The target is H/ACA ribonucleoprotein complex subunit GAR1 from Halobacteriales: MKRAGDVVRSAQGLAIVRCPDDDHPDIGAEVVDERLTDVGRVVDVFGPVSKPYLAVTPDDATPAELLGAKLYVR

The starting binder is a nanobody: QVQLVETGGGLVQPGGSLRLSCTASGFPFDKYFMNWVRQAPGKGLEWLSSIASDGSFILYADSVKGRFTISRDNAKNTLYLQMNSLQPDDTAVYFCAKYLVSSSGEPHWYWGQGTQVTVSS

Co-folded model of the target and the binder:
Amino acid sequence: MKRAGDVVRSAQGLAIVRCPDDDHPDIGAEVVDERLTDVGRVVDVFGPVSKPYLAVTPDDATPAELLGAKLYVR
Amino acid sequence: QVQLVETGGGLVQPGGSLRLSCTASGFPFDKYFMNWVRQAPGKGLEWLSSIASDGSFILYADSVKGRFTISRDNAKNTLYLQMNSLQPDDTAVYFCAKYLVSSSGEPHWYWGQGTQVTVSS
């Protein structure tokens, strides 16, 4: 599985994920945690091109519960 | 059609201020994070700032933090950049930018024609 990035912030009901490089997932991508549990879906991409941020809408968890989580593209 | 139009650039002396505007159409502006980027002569794109759809979350590049302020007016589909304490190194073409998936399903970064900012004595 490809690494999506780390959850670094919460905002507006979204988990904000910092990507490690410019090879980011597309809008609509489903993401999982290290246990392969469904986390949510990418709804936006923003920030620097070389290491962008993702906005992820969680399926079940609150965004604050996801802080520090490592996420992967399903 | 996605369209972004930047305005408000010009010639200003060092230490001066400008306010840039970006009018957006062709996508639901109020649902997306928006970005400012710039390109100095002969250089690549530099990301400057991003703002959440409702304005509640804002990021700045270190190079502009404390001098530039991003804001938005969703009723007018307009993004703003207030630039204070301008220096010659701020000379660039400024673009608003948005990552979107085109009607063909292909993802793209969209930006407008840009607006020229020149800081010179």

Numbering runs sequentially along each chain, without an antibody scheme. The site centres on the target strand bearing D44, V45 and F46, flanked by neighbouring strands and by loops carrying Q12, D26 and G47. Binder residues F33, N35, S50, F57 and W109 gather around the target's F46, while binder K98 pairs with D44. All structures and changes in binding described here are computed, not measured. Each round modifies the parent, the best design so far, and only replacements that improve on it are carried forward.

The first round replaces E with R at binder position 106, in CDR3, where the glutamate has no stable contact with the target. Computed binding is essentially unchanged. The arginine finds no steady partner either, which may be why reversing the charge matters so little.

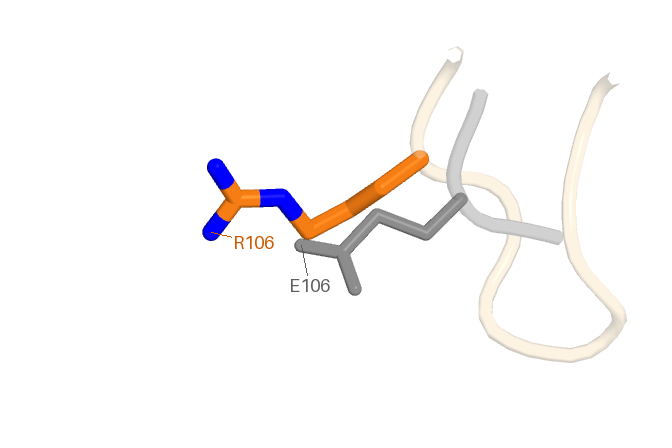
E to R at position 106, with the old side chain gray and the new one orange; target residues, blue in close-ups, are too distant to appear here. Here and below, any dashes link polar atoms that lie close in one sampled model; the text follows the consensus of the predictions, so the two can differ.

Round two changes Y to L at position 32, a CDR1 residue that only grazes the target's D44. The replacement is predicted to strengthen binding and is kept. Leucine is just as peripheral, so the contacts do not explain the gain.

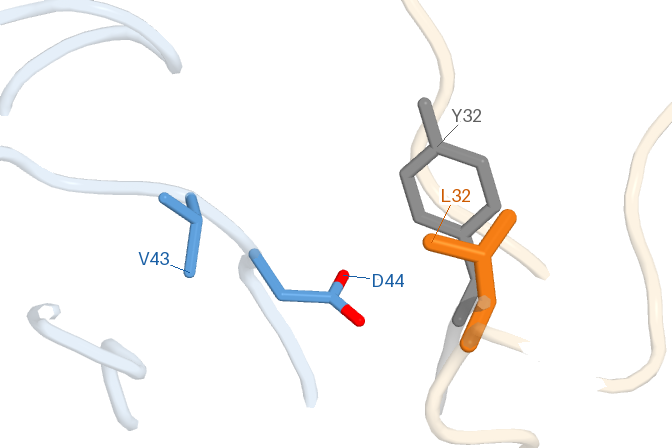
Y to L at position 32, beside target V43 and D44.

In round three, K to R at position 98 alters the CDR3 residue that forms a salt bridge with target D44. The variant comes out behind in the prediction. Arginine still makes the bridge, suggesting that shape matters as well as charge and that its broad guanidinium group fits less well.

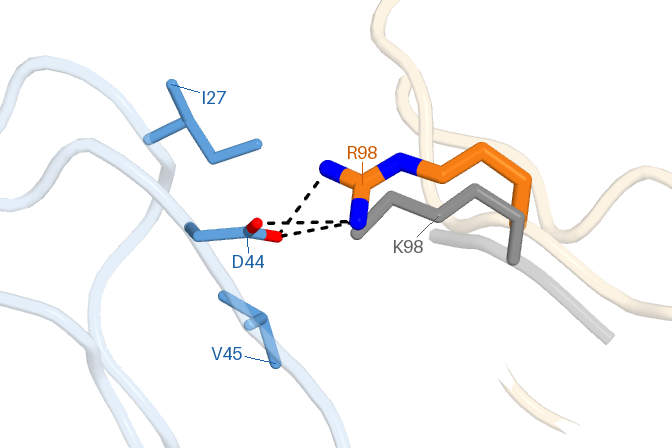
K to R at position 98, with target I27, D44 and V45.

S50, in CDR2, lies against target F46 and hydrogen-bonds to the backbone of G47. Round four tests S to I at this position, and computed binding falls sharply. No reliable binding arrangement emerges; a branched side chain without a hydroxyl probably crowds this close approach to the target.

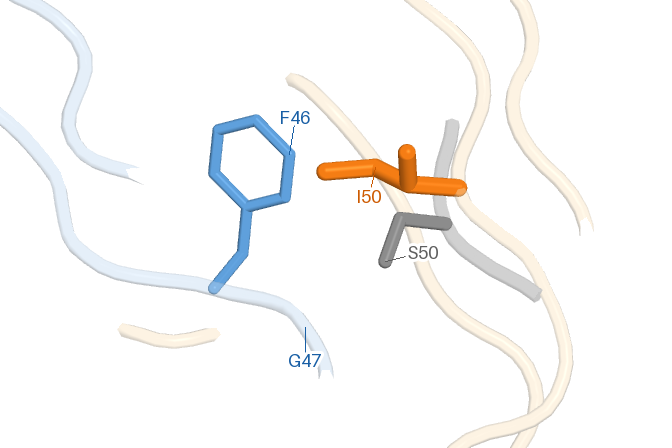
S to I at position 50, with target F46 and G47.

Round five combines L to N at position 32 with F to V at position 33. L32 brushes target D44, whereas F33 contacts I16, D44, F46 and A55 and hydrogen-bonds to D44 through its own backbone. The calculation disfavors the pair. The modelled complex is uncertain, and although loss of the ring is a plausible cause, the two effects cannot be separated.

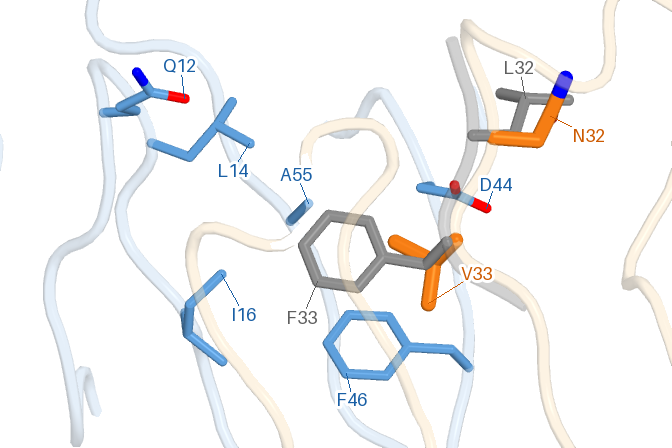
L to N at position 32 and F to V at position 33, near target I16, D44, F46 and A55.

Round six puts I in place of K at position 98, the partner of target D44. The result is a predicted loss. Isoleucine makes no lasting contact, and presumably leaves the carboxylate without its countercharge.

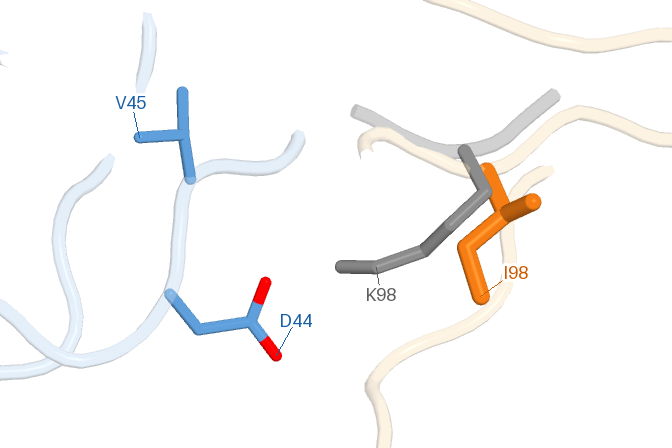
K to I at position 98, with target D44 and V45.

Round seven changes P to G at position 107, where the CDR3 proline lightly touches target D26. Computed binding rises substantially, and this design becomes the parent. Glycine has no steady contact of its own, but binder K98 gains a hydrogen bond to the backbone of target V45. Removing proline's constraint may let the loop settle more favorably.

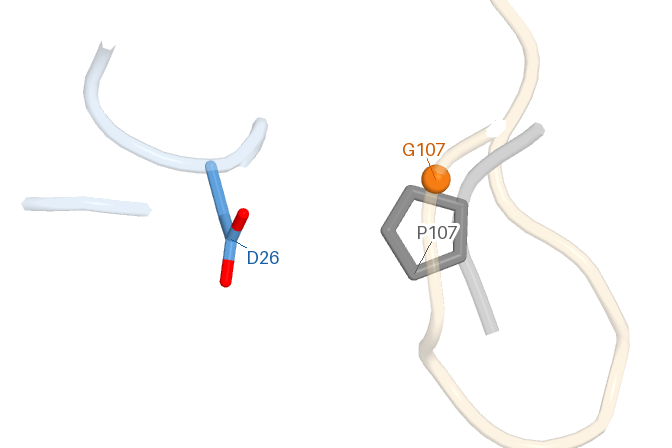
P to G at position 107, near target D26.

In round eight, F to M at position 33 replaces the ring resting against target D44 and F46. The calculation strongly disfavors it. Methionine preserves both contacts and the backbone hydrogen bond, yet binder S53 and D54 lose their hold on target Q12, which bonds to S56 instead. The rigid ring may help position the neighbouring CDR2.

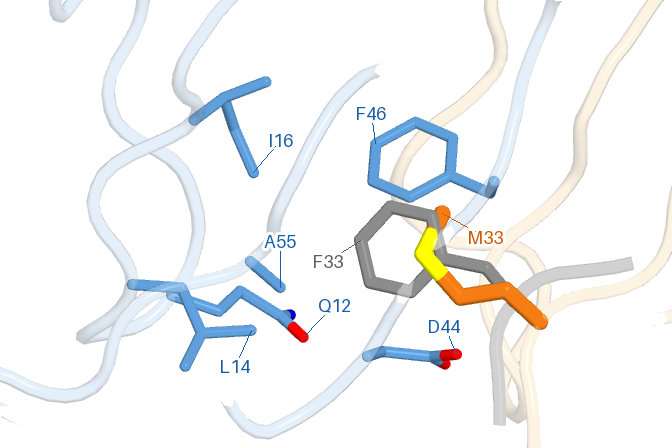
F to M at position 33, with target Q12, D44 and F46.

Round nine introduces S to H at position 50, where the parent's serine touches target F46. A large predicted loss follows. The binder cannot be placed with confidence, as with isoleucine, which suggests there is room only for a small residue.

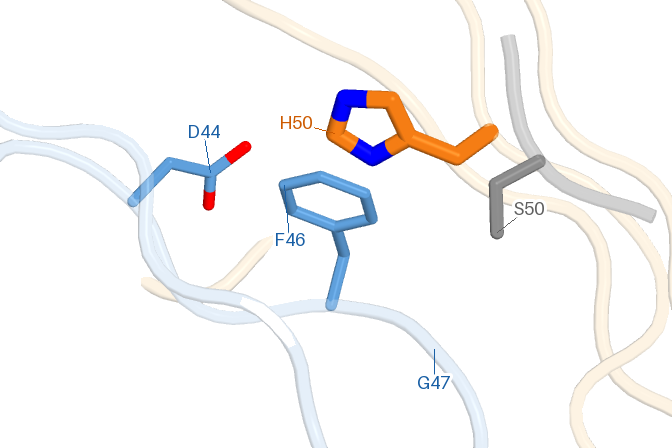
S to H at position 50, with target D44, F46 and G47.

Round ten tries K to F at position 98, whose lysine now engages both target D44 and the V45 backbone. This is predicted to weaken binding. Phenylalanine makes no stable contact, and added packing elsewhere, of binder F33 against L14 and A55 and binder W109 against V45, apparently cannot repay the lost polar interactions.

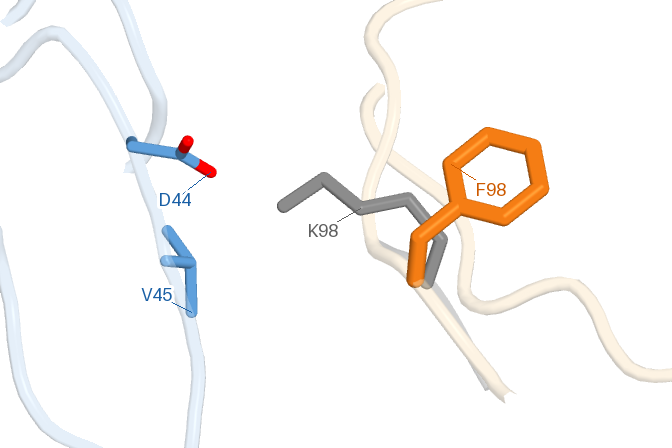
K to F at position 98, with target D44 and V45.

Round eleven repeats K to R at position 98, this time with G107 present and the lysine bonded to both target partners. The variant comes out far behind in the prediction. Arginine retains the salt bridge but loses the V45 hydrogen bond, while binder A52 gains contact with Q12. Having that bond to lose may explain the steeper penalty in this parent.

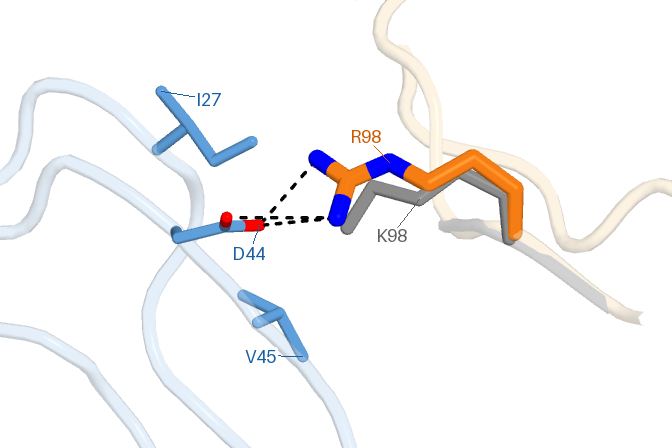
K to R at position 98 in the G107 parent, with target I27, D44 and V45.

Round twelve pairs F to Y at position 33 with Y to M at position 99. F33 sits against target D44 and F46, and Y99, in CDR3, against H24, I27 and V45. Computed binding drops markedly. With no dependable model of the complex, the cause could be a hydroxyl added in nonpolar surroundings, the ring lost at 99, or both.

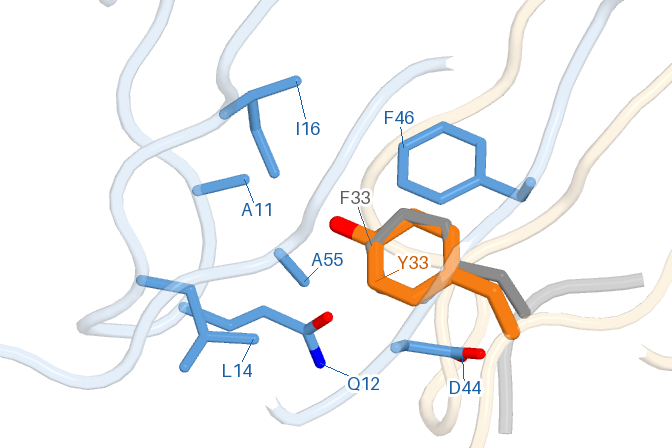
F to Y at position 33, near target L14, I16, D44 and F46.

Round thirteen makes a single replacement, F to L at position 33, again beside target D44 and F46. It is predicted to weaken binding greatly. Leucine keeps only the F46 contact, binder N35 loses F46 and G47, and S53 loses its backbone bond to Q12, although D54 gains a bond to Q12 and W109 reaches V45. Hydrophobicity alone seems insufficient to replace the flat ring.

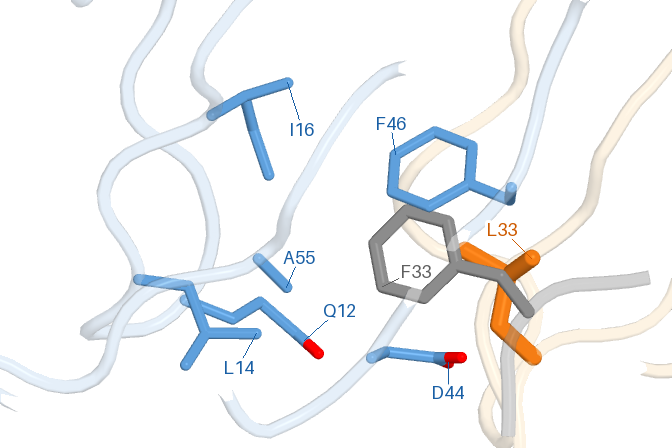
F to L at position 33, with target Q12, D44 and F46.

Round fourteen exchanges L for I at position 59, a CDR2 residue leaning on target Y53. The prediction is about level, so leucine stays. Isoleucine touches the same tyrosine and binder F33 picks up A55; either aliphatic shape appears to serve.

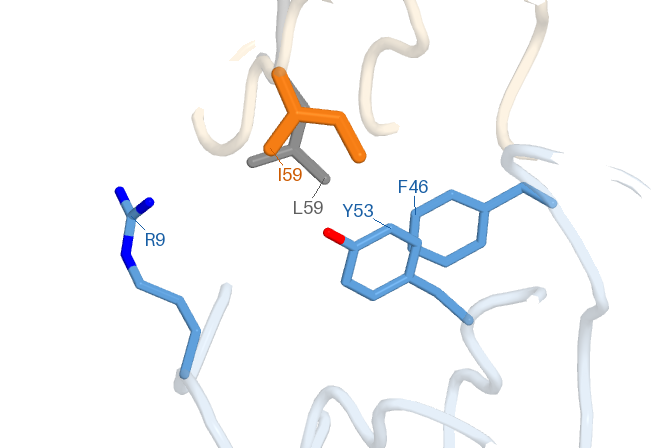
L to I at position 59, with target R9, F46 and Y53.

In round fifteen, F to L at position 57 alters a CDR2 side chain spanning target R9, A11, I16 and F46. The calculation favors the replacement, which passes into the parent. Leucine contacts only A11 and I16 in this model. It may fit the strand surface more comfortably, though the reduced contacts do not themselves explain the gain.

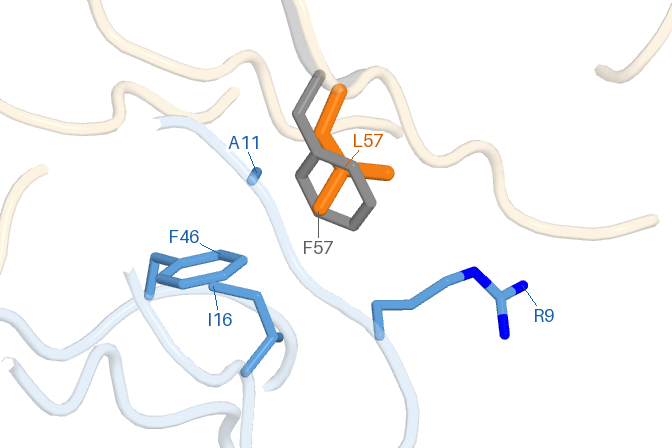
F to L at position 57, with target R9, A11, I16 and F46.

Round sixteen combines L to A at position 32 with E to R at position 106; the old residues just skim target D44 and D26, respectively. Computed binding goes up, and both replacements are kept. The new residues remain marginal, but binder F33 now reaches Q12, L14 and A55, while K98 loses its V45 bond. Alanine may free its neighbour to settle, and arginine may suit the acidic D26. Arginine alone makes little difference in round one, but on another parent, so neither can be credited separately.

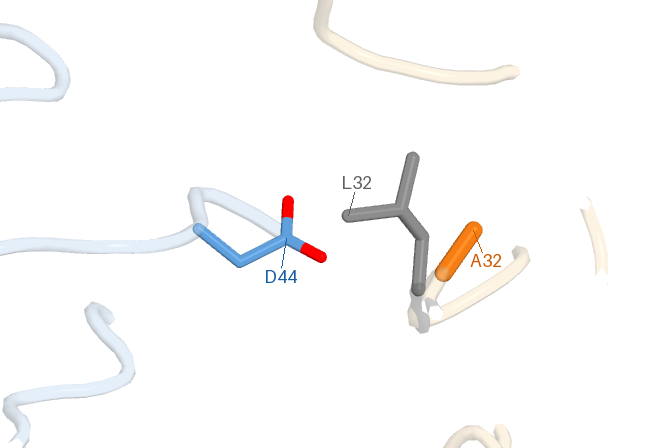
L to A at position 32, beside target D44.

Round seventeen changes D to S at position 54, in CDR2, where aspartate touches target Q12 and makes a backbone hydrogen bond with it. Predicted binding hardly moves, and the parent stands. Serine keeps these contacts, and both it and binder S56 add bonds to Q12, while F33 loses touch with that residue. Such bonds may do little more than replace those to water.

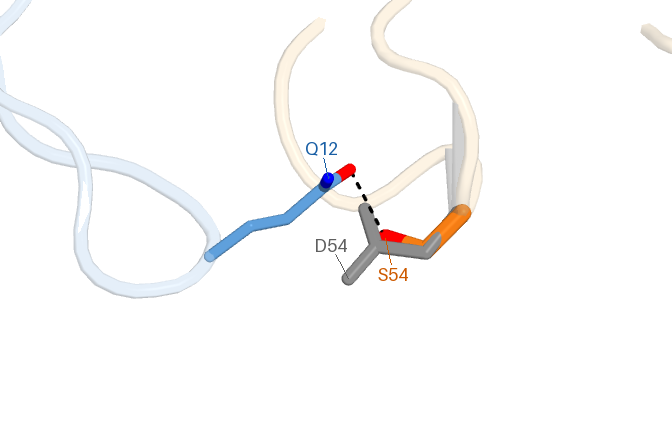
D to S at position 54, beside target Q12.

The best design is that of round sixteen, which carries A32, L57, R106 and G107 and comes out far ahead of the start in the prediction, with a confidently modelled interface: QVQLVETGGGLVQPGGSLRLSCTASGFPFDKAFMNWVRQAPGKGLEWLSSIASDGSLILYADSVKGRFTISRDNAKNTLYLQMNSLQPDDTAVYFCAKYLVSSSGRGHWYWGQGTQVTVSS

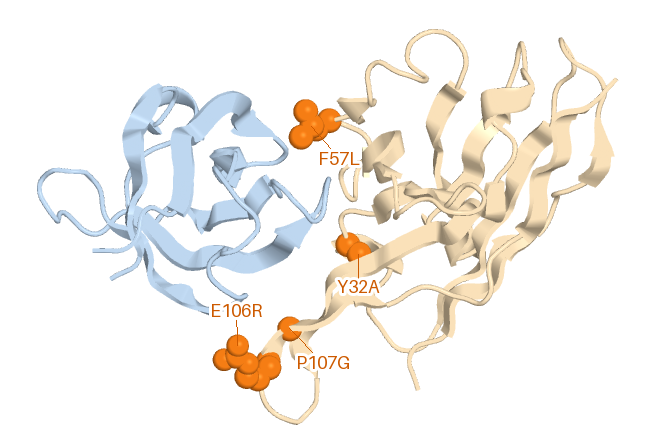
The final complex, with the target pale blue, the binder pale orange and side chains that differ from the start as orange spheres.

The predictions favor a binder that encloses the target's F46 and answers the charge of D44. On the binder, this means phenylalanine at 33, lysine at 98, and a small serine at 50 that joins N35 in bonding to the target's G47 backbone. Around this core, binder W47 covers G47 and P48, W109 covers V45, F46 and V49, Y99 meets the loop from H24 to I27, and S53 and D54 hold Q12. Leucine is preferred to phenylalanine at 57, and leucine or isoleucine serves at 59. At the edge, the calculation prefers glycine to proline at 107, where the final backbone bonds to target D26, and a nonpolar residue smaller than tyrosine at 32. It disfavors bulk at 50, aliphatic substitutes for the ring at 33, and either arginine or a hydrophobic residue at 98.